A nanobody against region 4 of Sphingopyxis sigma-70

Let us begin with the surface the binder covers. It belongs to region 4 of sigma-70 from Sphingopyxis, and it is mostly helical, with a few loop residues alongside. Aliphatic and aromatic side chains lie there among charged ones. Every structure and binding outcome we discuss is a computational prediction, not a measurement.

Here is the target: MRRRDLSKVSDEDAERRMRIALSKMSARQGDILFAIRFDKTPFDELAARHGITVEEVTEDFARALGIWSRCLHARLPWLVWPWL

And here is the starting nanobody: QVQLVESGGGLVQAGGSLRLSCAASRRTGYIYSMAWFRQAPGKEREFVAKIVWVWDTTTYGDSVKGRFTISRDKGKNTVYLQMDSLKPEDTAVYYCAARAISFSGRGFVISDYWGQGTQVTVSS

Residues are numbered sequentially along each chain, with no antibody numbering scheme. At the start, the binder's CDR1 loop lays Y30 against target M18, R19 and L22, and Y32 against target F34. CDR2 covers the target from L22 to G30. CDR3 reaches from target D11 across M18 to F38, D39, W68 and L72. Each candidate adds substitutions to the best design so far, and we keep them only if the prediction improves.

1. Provided I101V, S102A and G105Y are present, the binder's hold on the target is predicted to loosen. All lie in CDR3. Beforehand, I101 rests against target M18 and F34, while S102 and G105 only graze target E15 and D11. Afterwards, the binder cannot be placed reliably, so we have no new contacts to read. Trimming a hydrophobic side chain or putting a ring where glycine sat could each disturb the loop, but we cannot separate the effects. We stay with the starting design.

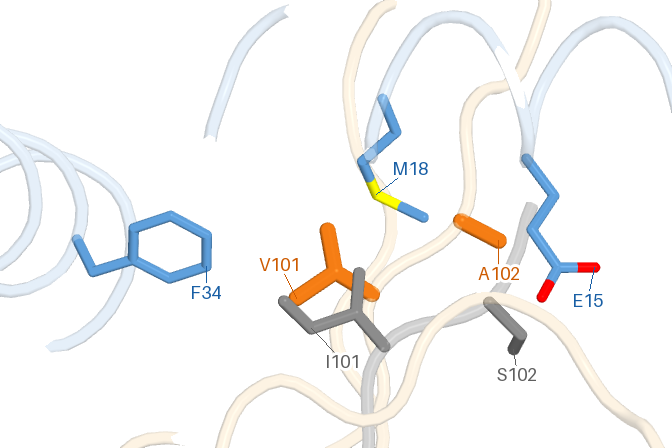
Binder substitutions I101V and S102A near target E15, M18 and F34, with old side chains in gray, new ones in orange and target residues in blue. Here and below, any dashes link polar atoms that lie close in one sampled model; the description keeps to bonds found in a majority of the models.

2. Y30L, F103K and S111N in the binder, when compared with the starting design, produce tighter predicted binding. In CDR3, F103 lies against target D11 and A14, with a backbone hydrogen bond to E15. Lysine keeps A14, forms a salt bridge with D11 and hydrogen-bonds to the backbone of V9, so a positive charge plausibly suits this acidic spot better than a ring. In CDR1, L30 keeps target M18 and R19 and trades L22 for E15. Position 111 has no lasting contact either way, while binder F108 gains target L6. The credit belongs to the group, and we carry all three forward.

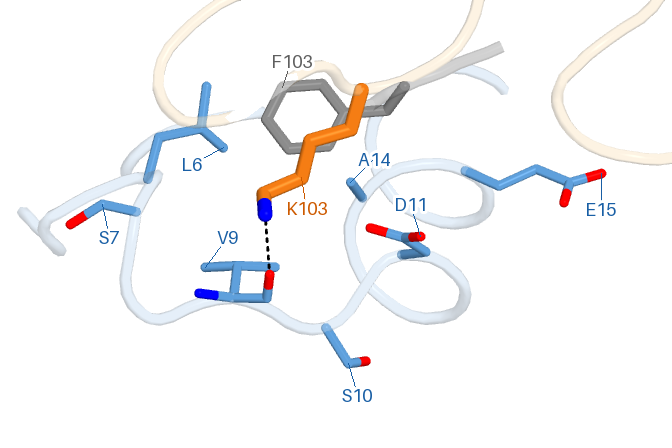
Binder substitution F103K beside target V9, D11, A14 and E15.

3. The binder with W55M and F108V is a weaker predicted hit than the best design so far. W55, in CDR2, spreads over target L22, M25, S26, A27 and G30 and hydrogen-bonds to the M25 backbone. Methionine keeps only A27 and G30. In CDR3, valine at 108 keeps target M18 and W68 but no longer reaches L6 or L72. Both sites lose hydrophobic coverage, which new binder contacts with target D11 and S7 apparently cannot repay.

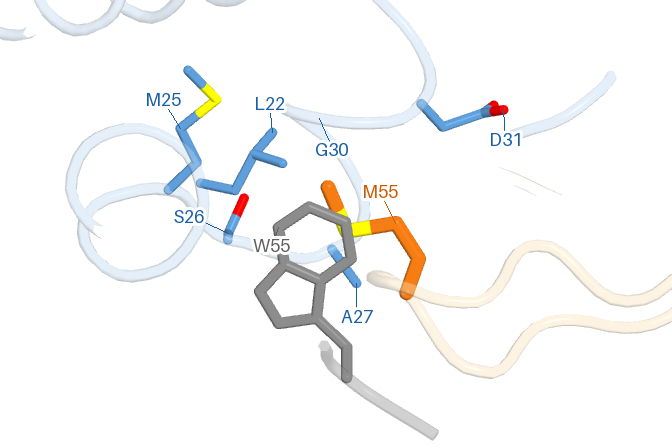
Binder substitution W55M beside target L22, M25, S26, A27 and G30.

4. With R27A and K103S in place, we expect the binder's hold to loosen. Binder position 27, in CDR1, has no persistent contact as either residue. Serine at 103 merely brushes target D11 and A14, without lysine's salt bridge or its hydrogen bond to V9. That loss is the likelier cause, since serine is short and uncharged. Binder I101 picks up target W68, but we keep neither substitution.

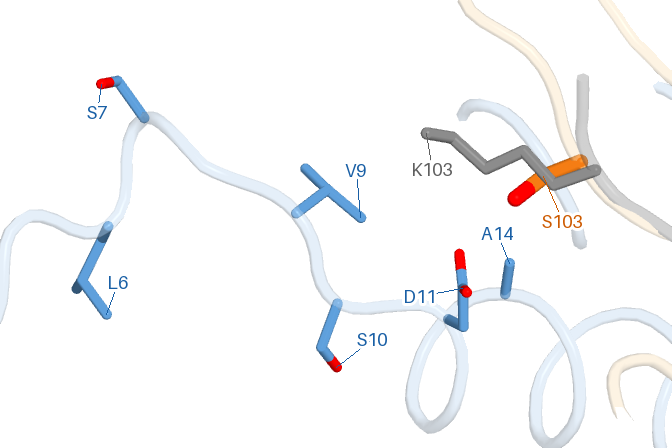
Binder substitution K103S near target V9, D11 and A14.

5. V54I, compared with the best design so far, produces roughly equivalent predicted binding. Valine and isoleucine at this CDR2 position both sit against target L22. The extra carbon finds no new partner, which may be why it buys nothing, and valine stays.

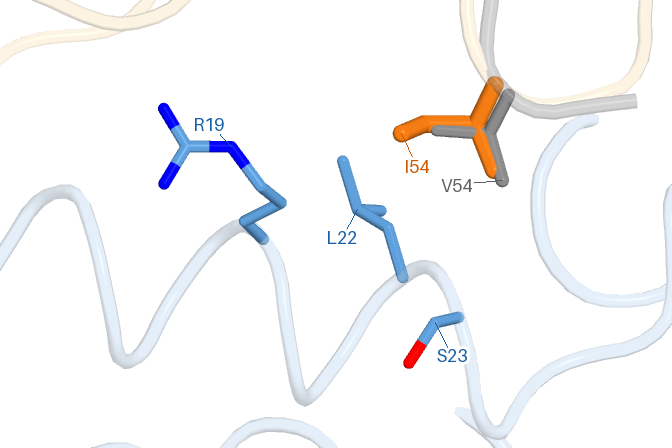
Binder substitution V54I beside target R19, L22 and S23.

6. The binder with R27P and F108M is a comparable predicted hit. Position 27 again has no stable partner. Methionine at 108 covers target L6, M18, W68 and L72, just as phenylalanine does, and binder I101 and K103 add target W68 and S7. This suggests that a long, flexible hydrophobic side chain can stand in for the ring. With no clear gain, we move on unchanged.

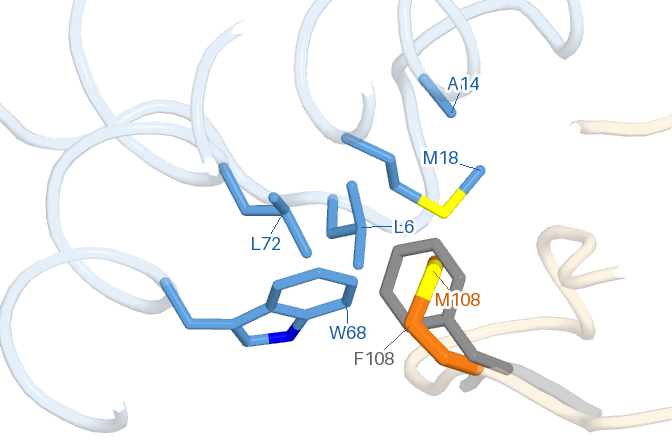
Binder substitution F108M among target L6, M18, W68 and L72.

7. Provided W55F and T57Y are present, the modelled hold loosens sharply. Phenylalanine at 55 covers the same target residues as tryptophan, but it has no ring NH to donate, and the hydrogen bond to target M25 disappears. Also in CDR2, T57 only skims target A27, whereas tyrosine leans on target D31 and H50. Meanwhile, binder I110 loses target F34. The missing bond and the added bulk are both plausible causes.

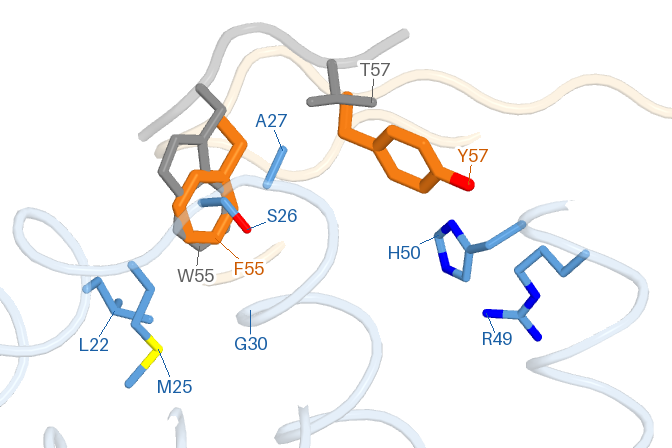
Binder substitutions W55F and T57Y near target L22, M25, A27, G30 and H50.

8. R27Y, Y32D and F108Y produce much looser predicted binding than the best design so far. No trustworthy arrangement of the complex emerges. Before the change, R27 has no regular contact, F108 sits in its hydrophobic patch, and Y32 lies against target L22 and F34 while hydrogen-bonding to the backbone of target G30. Putting aspartate against that nonpolar surface looks costly, though this candidate cannot single it out.

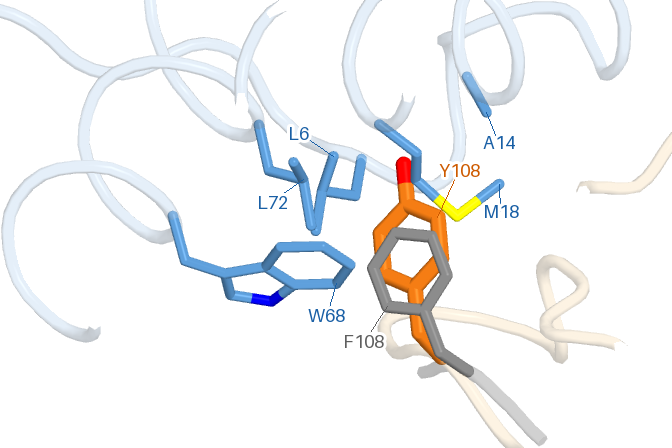
Binder substitution F108Y among target L6, M18, W68 and L72.

9. The binder with G29M and K103R comes out as a comparable hit in the prediction. Arginine preserves the salt bridge with target D11 and the hydrogen bond to V9, adds a bond to the L6 backbone and gives up A14. In CDR1, G29 hardly reaches target E15, while methionine settles against D11 and A14. Either long, positive side chain seems acceptable at 103, but the pair brings no net gain and is set aside.

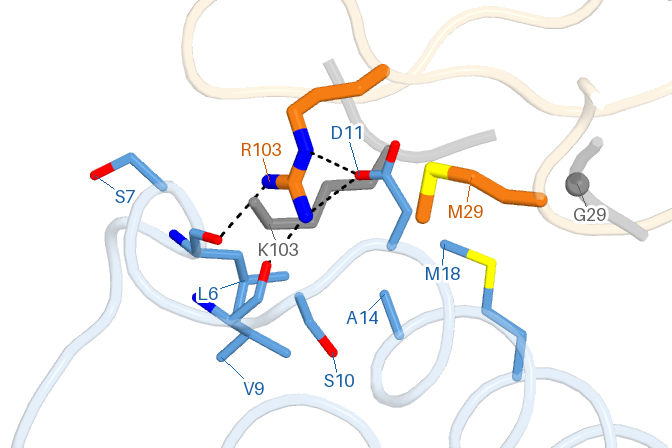
Binder substitutions K103R and G29M near target L6, V9, D11 and A14.

10. With I110L present, the binder's hold is predicted to tighten. Isoleucine at this CDR3 position touches target F34 and F38, whereas leucine in this model touches only F38. The contacts therefore do not explain the gain. Perhaps branching farther from the backbone fits the aromatic surface more comfortably. We carry L110 forward.

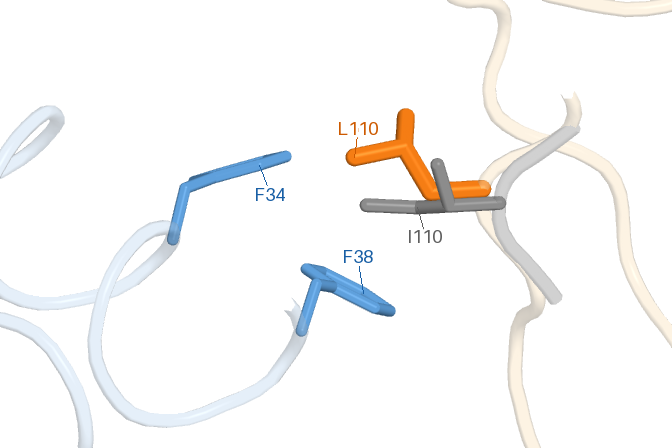
Binder substitution I110L beside target F34 and F38.

11. W55R, K103Y and F108G, set against this updated design, produce far looser computed binding. The binder has no dependable placement. These substitutions remove tryptophan from the target surface around L22 and M25, lysine from beside target V9 and D11, and the whole side chain facing target M18, W68 and L72. Any of these losses could matter, and we keep none of the changes.

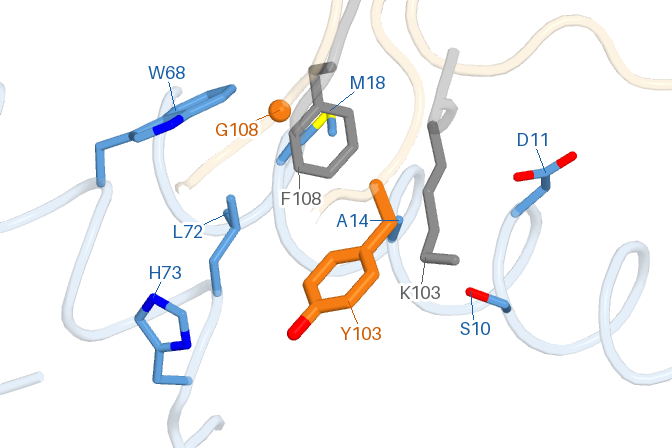
Binder substitutions K103Y and F108G near target D11, A14, M18, W68 and L72.

12. The binder with V54A and F108Y is a stronger predicted hit than the best design so far. Alanine at 54, though smaller, still touches target L22. Tyrosine at 108 keeps target W68 and L72, leaves L6, A14 and M18, and gains F38, while binder I101 adds target W68. The loop may now nest better among the target's aromatic rings, although neither substitution is tested alone. Both go forward. Since tyrosine can be accommodated here, suspicion in candidate 8 shifts toward the CDR1 changes.

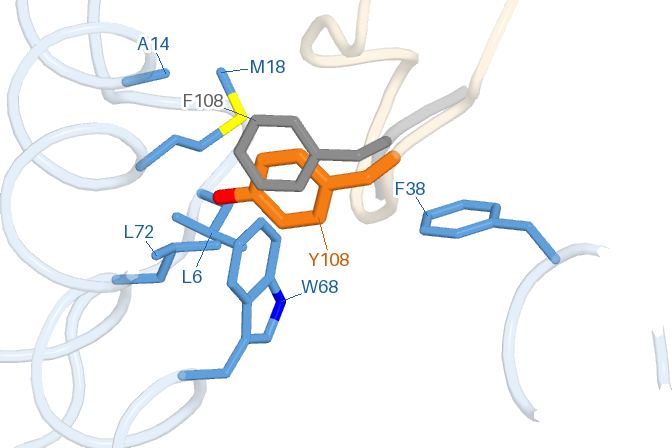
Binder substitution F108Y among target M18, F38, W68 and L72.

13. Provided W55R and Y108L are present, we expect the hold to loosen greatly. We lose any credible model of the complex, whereas before, W55 has its broad contact and its bond to target M25, and Y108 meets target F38, W68 and L72. Leucine is at least still hydrophobic, so the charged arginine is the more natural suspect. Both candidates containing it fare very poorly in prediction, but neither isolates it.

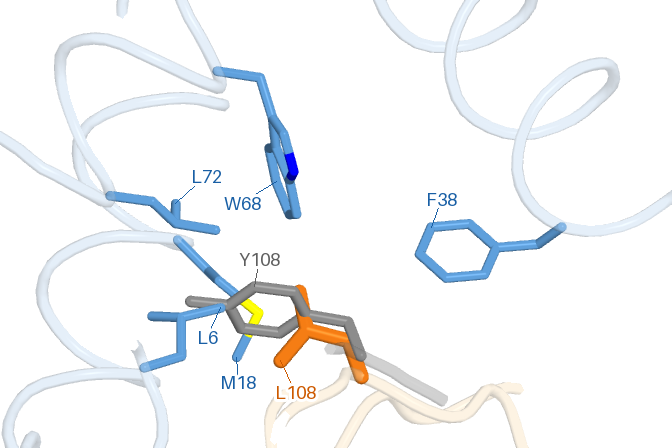
Binder substitution Y108L near target F38, W68 and L72.

14. I101V, compared with the best design so far, produces equivalent predicted binding. Valine retains target M18, F34 and W68 and loses only F38, so a slightly smaller hydrophobic residue seems sufficient. This points toward S102A or G105Y as the trouble in candidate 1, though the surrounding design has since changed. Isoleucine stays.

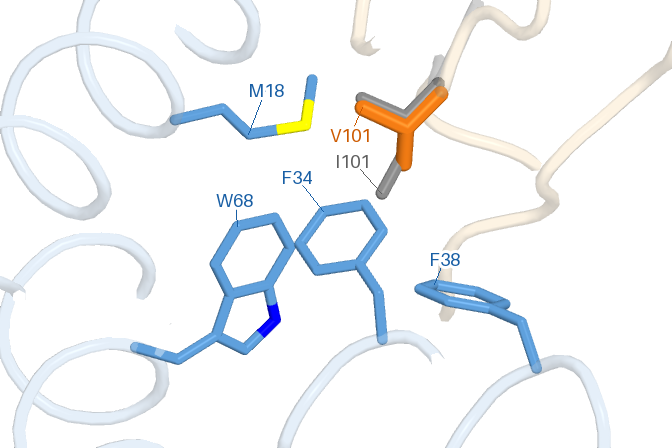
Binder substitution I101V among target M18, F34, F38 and W68.

15. The binder with G105D is a comparable modelled hit. Glycine and aspartate alike only brush target L6 and S7, and binder K103 gains target S10. Position 105 appears to sit at the rim, where a small charged side chain has little to gain or lose. We retain glycine.

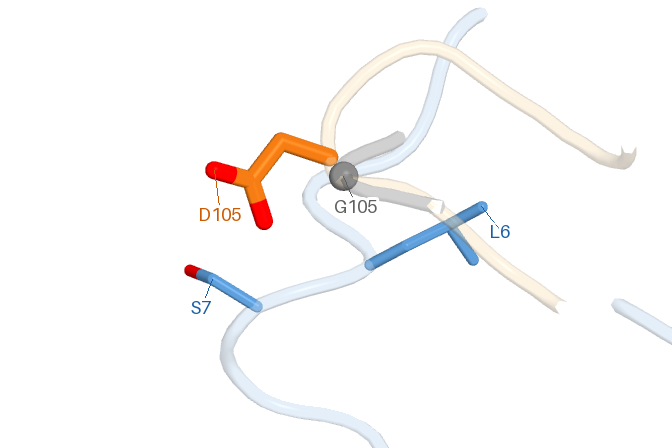
Binder substitution G105D near target L6 and S7.

16. With G29L present, the predicted hold stays about the same. Where glycine just grazes target E15, leucine rests on D11. However, binder L30 loses target R19, and binder K103 no longer nestles against target D11 and A14. The new contact seems to come at the expense of existing ones, and we leave it out.

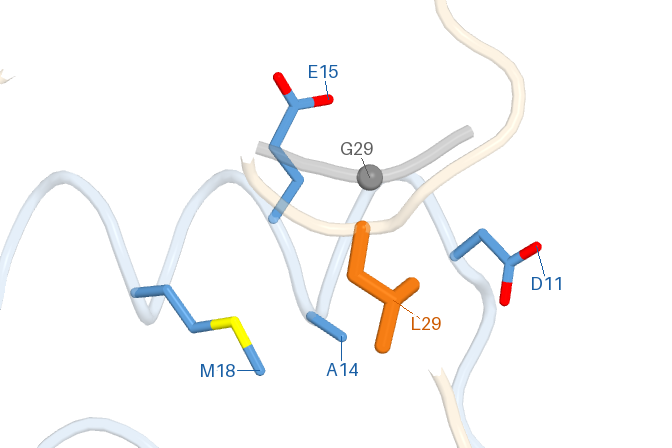
Binder substitution G29L near target D11, A14, E15 and M18.

17. R99P produces much looser predicted binding than the best design so far. R99, at the start of CDR3, forms a salt bridge with target D39, and with proline the binder finds no convincing position. Proline removes the charge and also constrains the backbone, so the cost may come from the lost bridge, a distorted loop or both. Arginine stays.

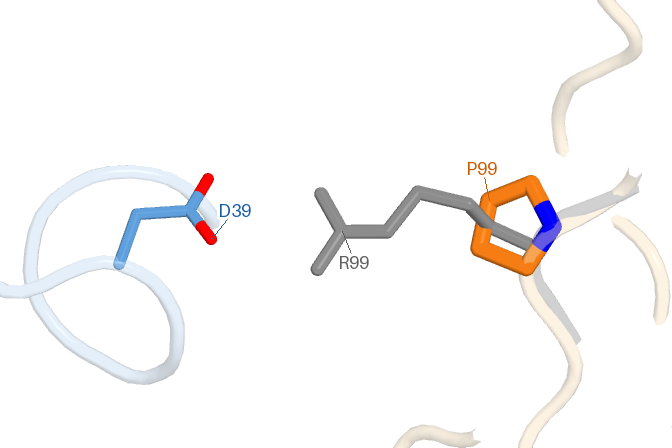
Binder substitution R99P near target D39, with the variant laid onto the earlier design's pose.

18. The binder with T57Y is a weaker predicted hit. Threonine lightly touches target A27, while tyrosine makes no sustained contact. So small a change in contacts hardly explains the result. It does suggest that T57Y contributes to the larger drop in candidate 7, which we therefore cannot blame on W55F alone.

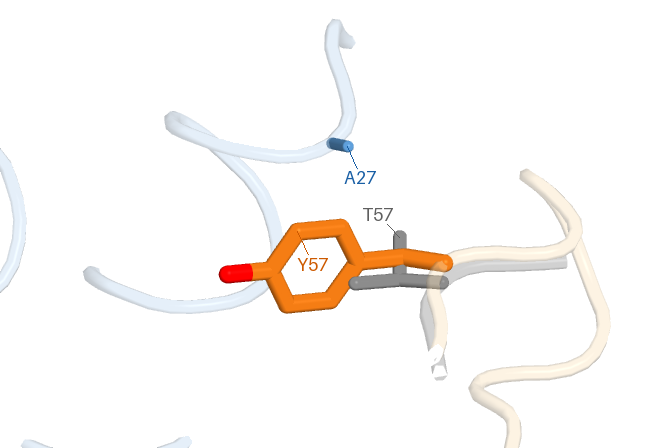
Binder substitution T57Y near target A27.

The best design overall is candidate 12, carrying Y30L, V54A, F103K, F108Y, I110L and S111N. It is predicted to bind far better than the starting nanobody, with moderate confidence in the modelled interface.

Here is its sequence: QVQLVESGGGLVQAGGSLRLSCAASRRTGLIYSMAWFRQAPGKEREFVAKIVWAWDTTTYGDSVKGRFTISRDKGKNTVYLQMDSLKPEDTAVYYCAARAISKSGRGYVLNDYWGQGTQVTVSS

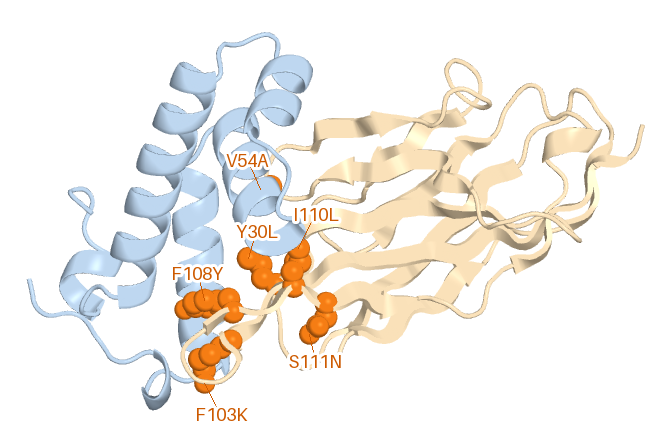
The whole final complex, with the target in pale blue, the binder in pale orange and side chains that differ from the start as orange spheres.

So what does this target want? The predictions favor hydrophobic cover for target M18, F34, F38, W68 and L72. In the binder, that means isoleucine or valine at 101, leucine over isoleucine at 110, and a large side chain at 108, where tyrosine is in the best design and methionine seems to match phenylalanine. Binder L30 and Y32 extend that cover over target M18, R19 and F34. The predictions also favor tryptophan at binder 55, combining a broad face with a hydrogen bond to the target's M25 backbone, while a small residue suffices at 54.

Around this core, the models favor positive charges facing the target's acids: lysine or arginine at binder 103 for D11, and arginine at 99 for D39. The unchanged binder R26 also pairs with target E15 in the final model. Extra bulk at binder 29 or 54 brings no predicted benefit. The predictions argue directly against proline at 99 and tyrosine at 57. More tentatively, because these changes come in groups, they argue against replacing W55, putting aspartate at 32, or using a short side chain at 103 or 108.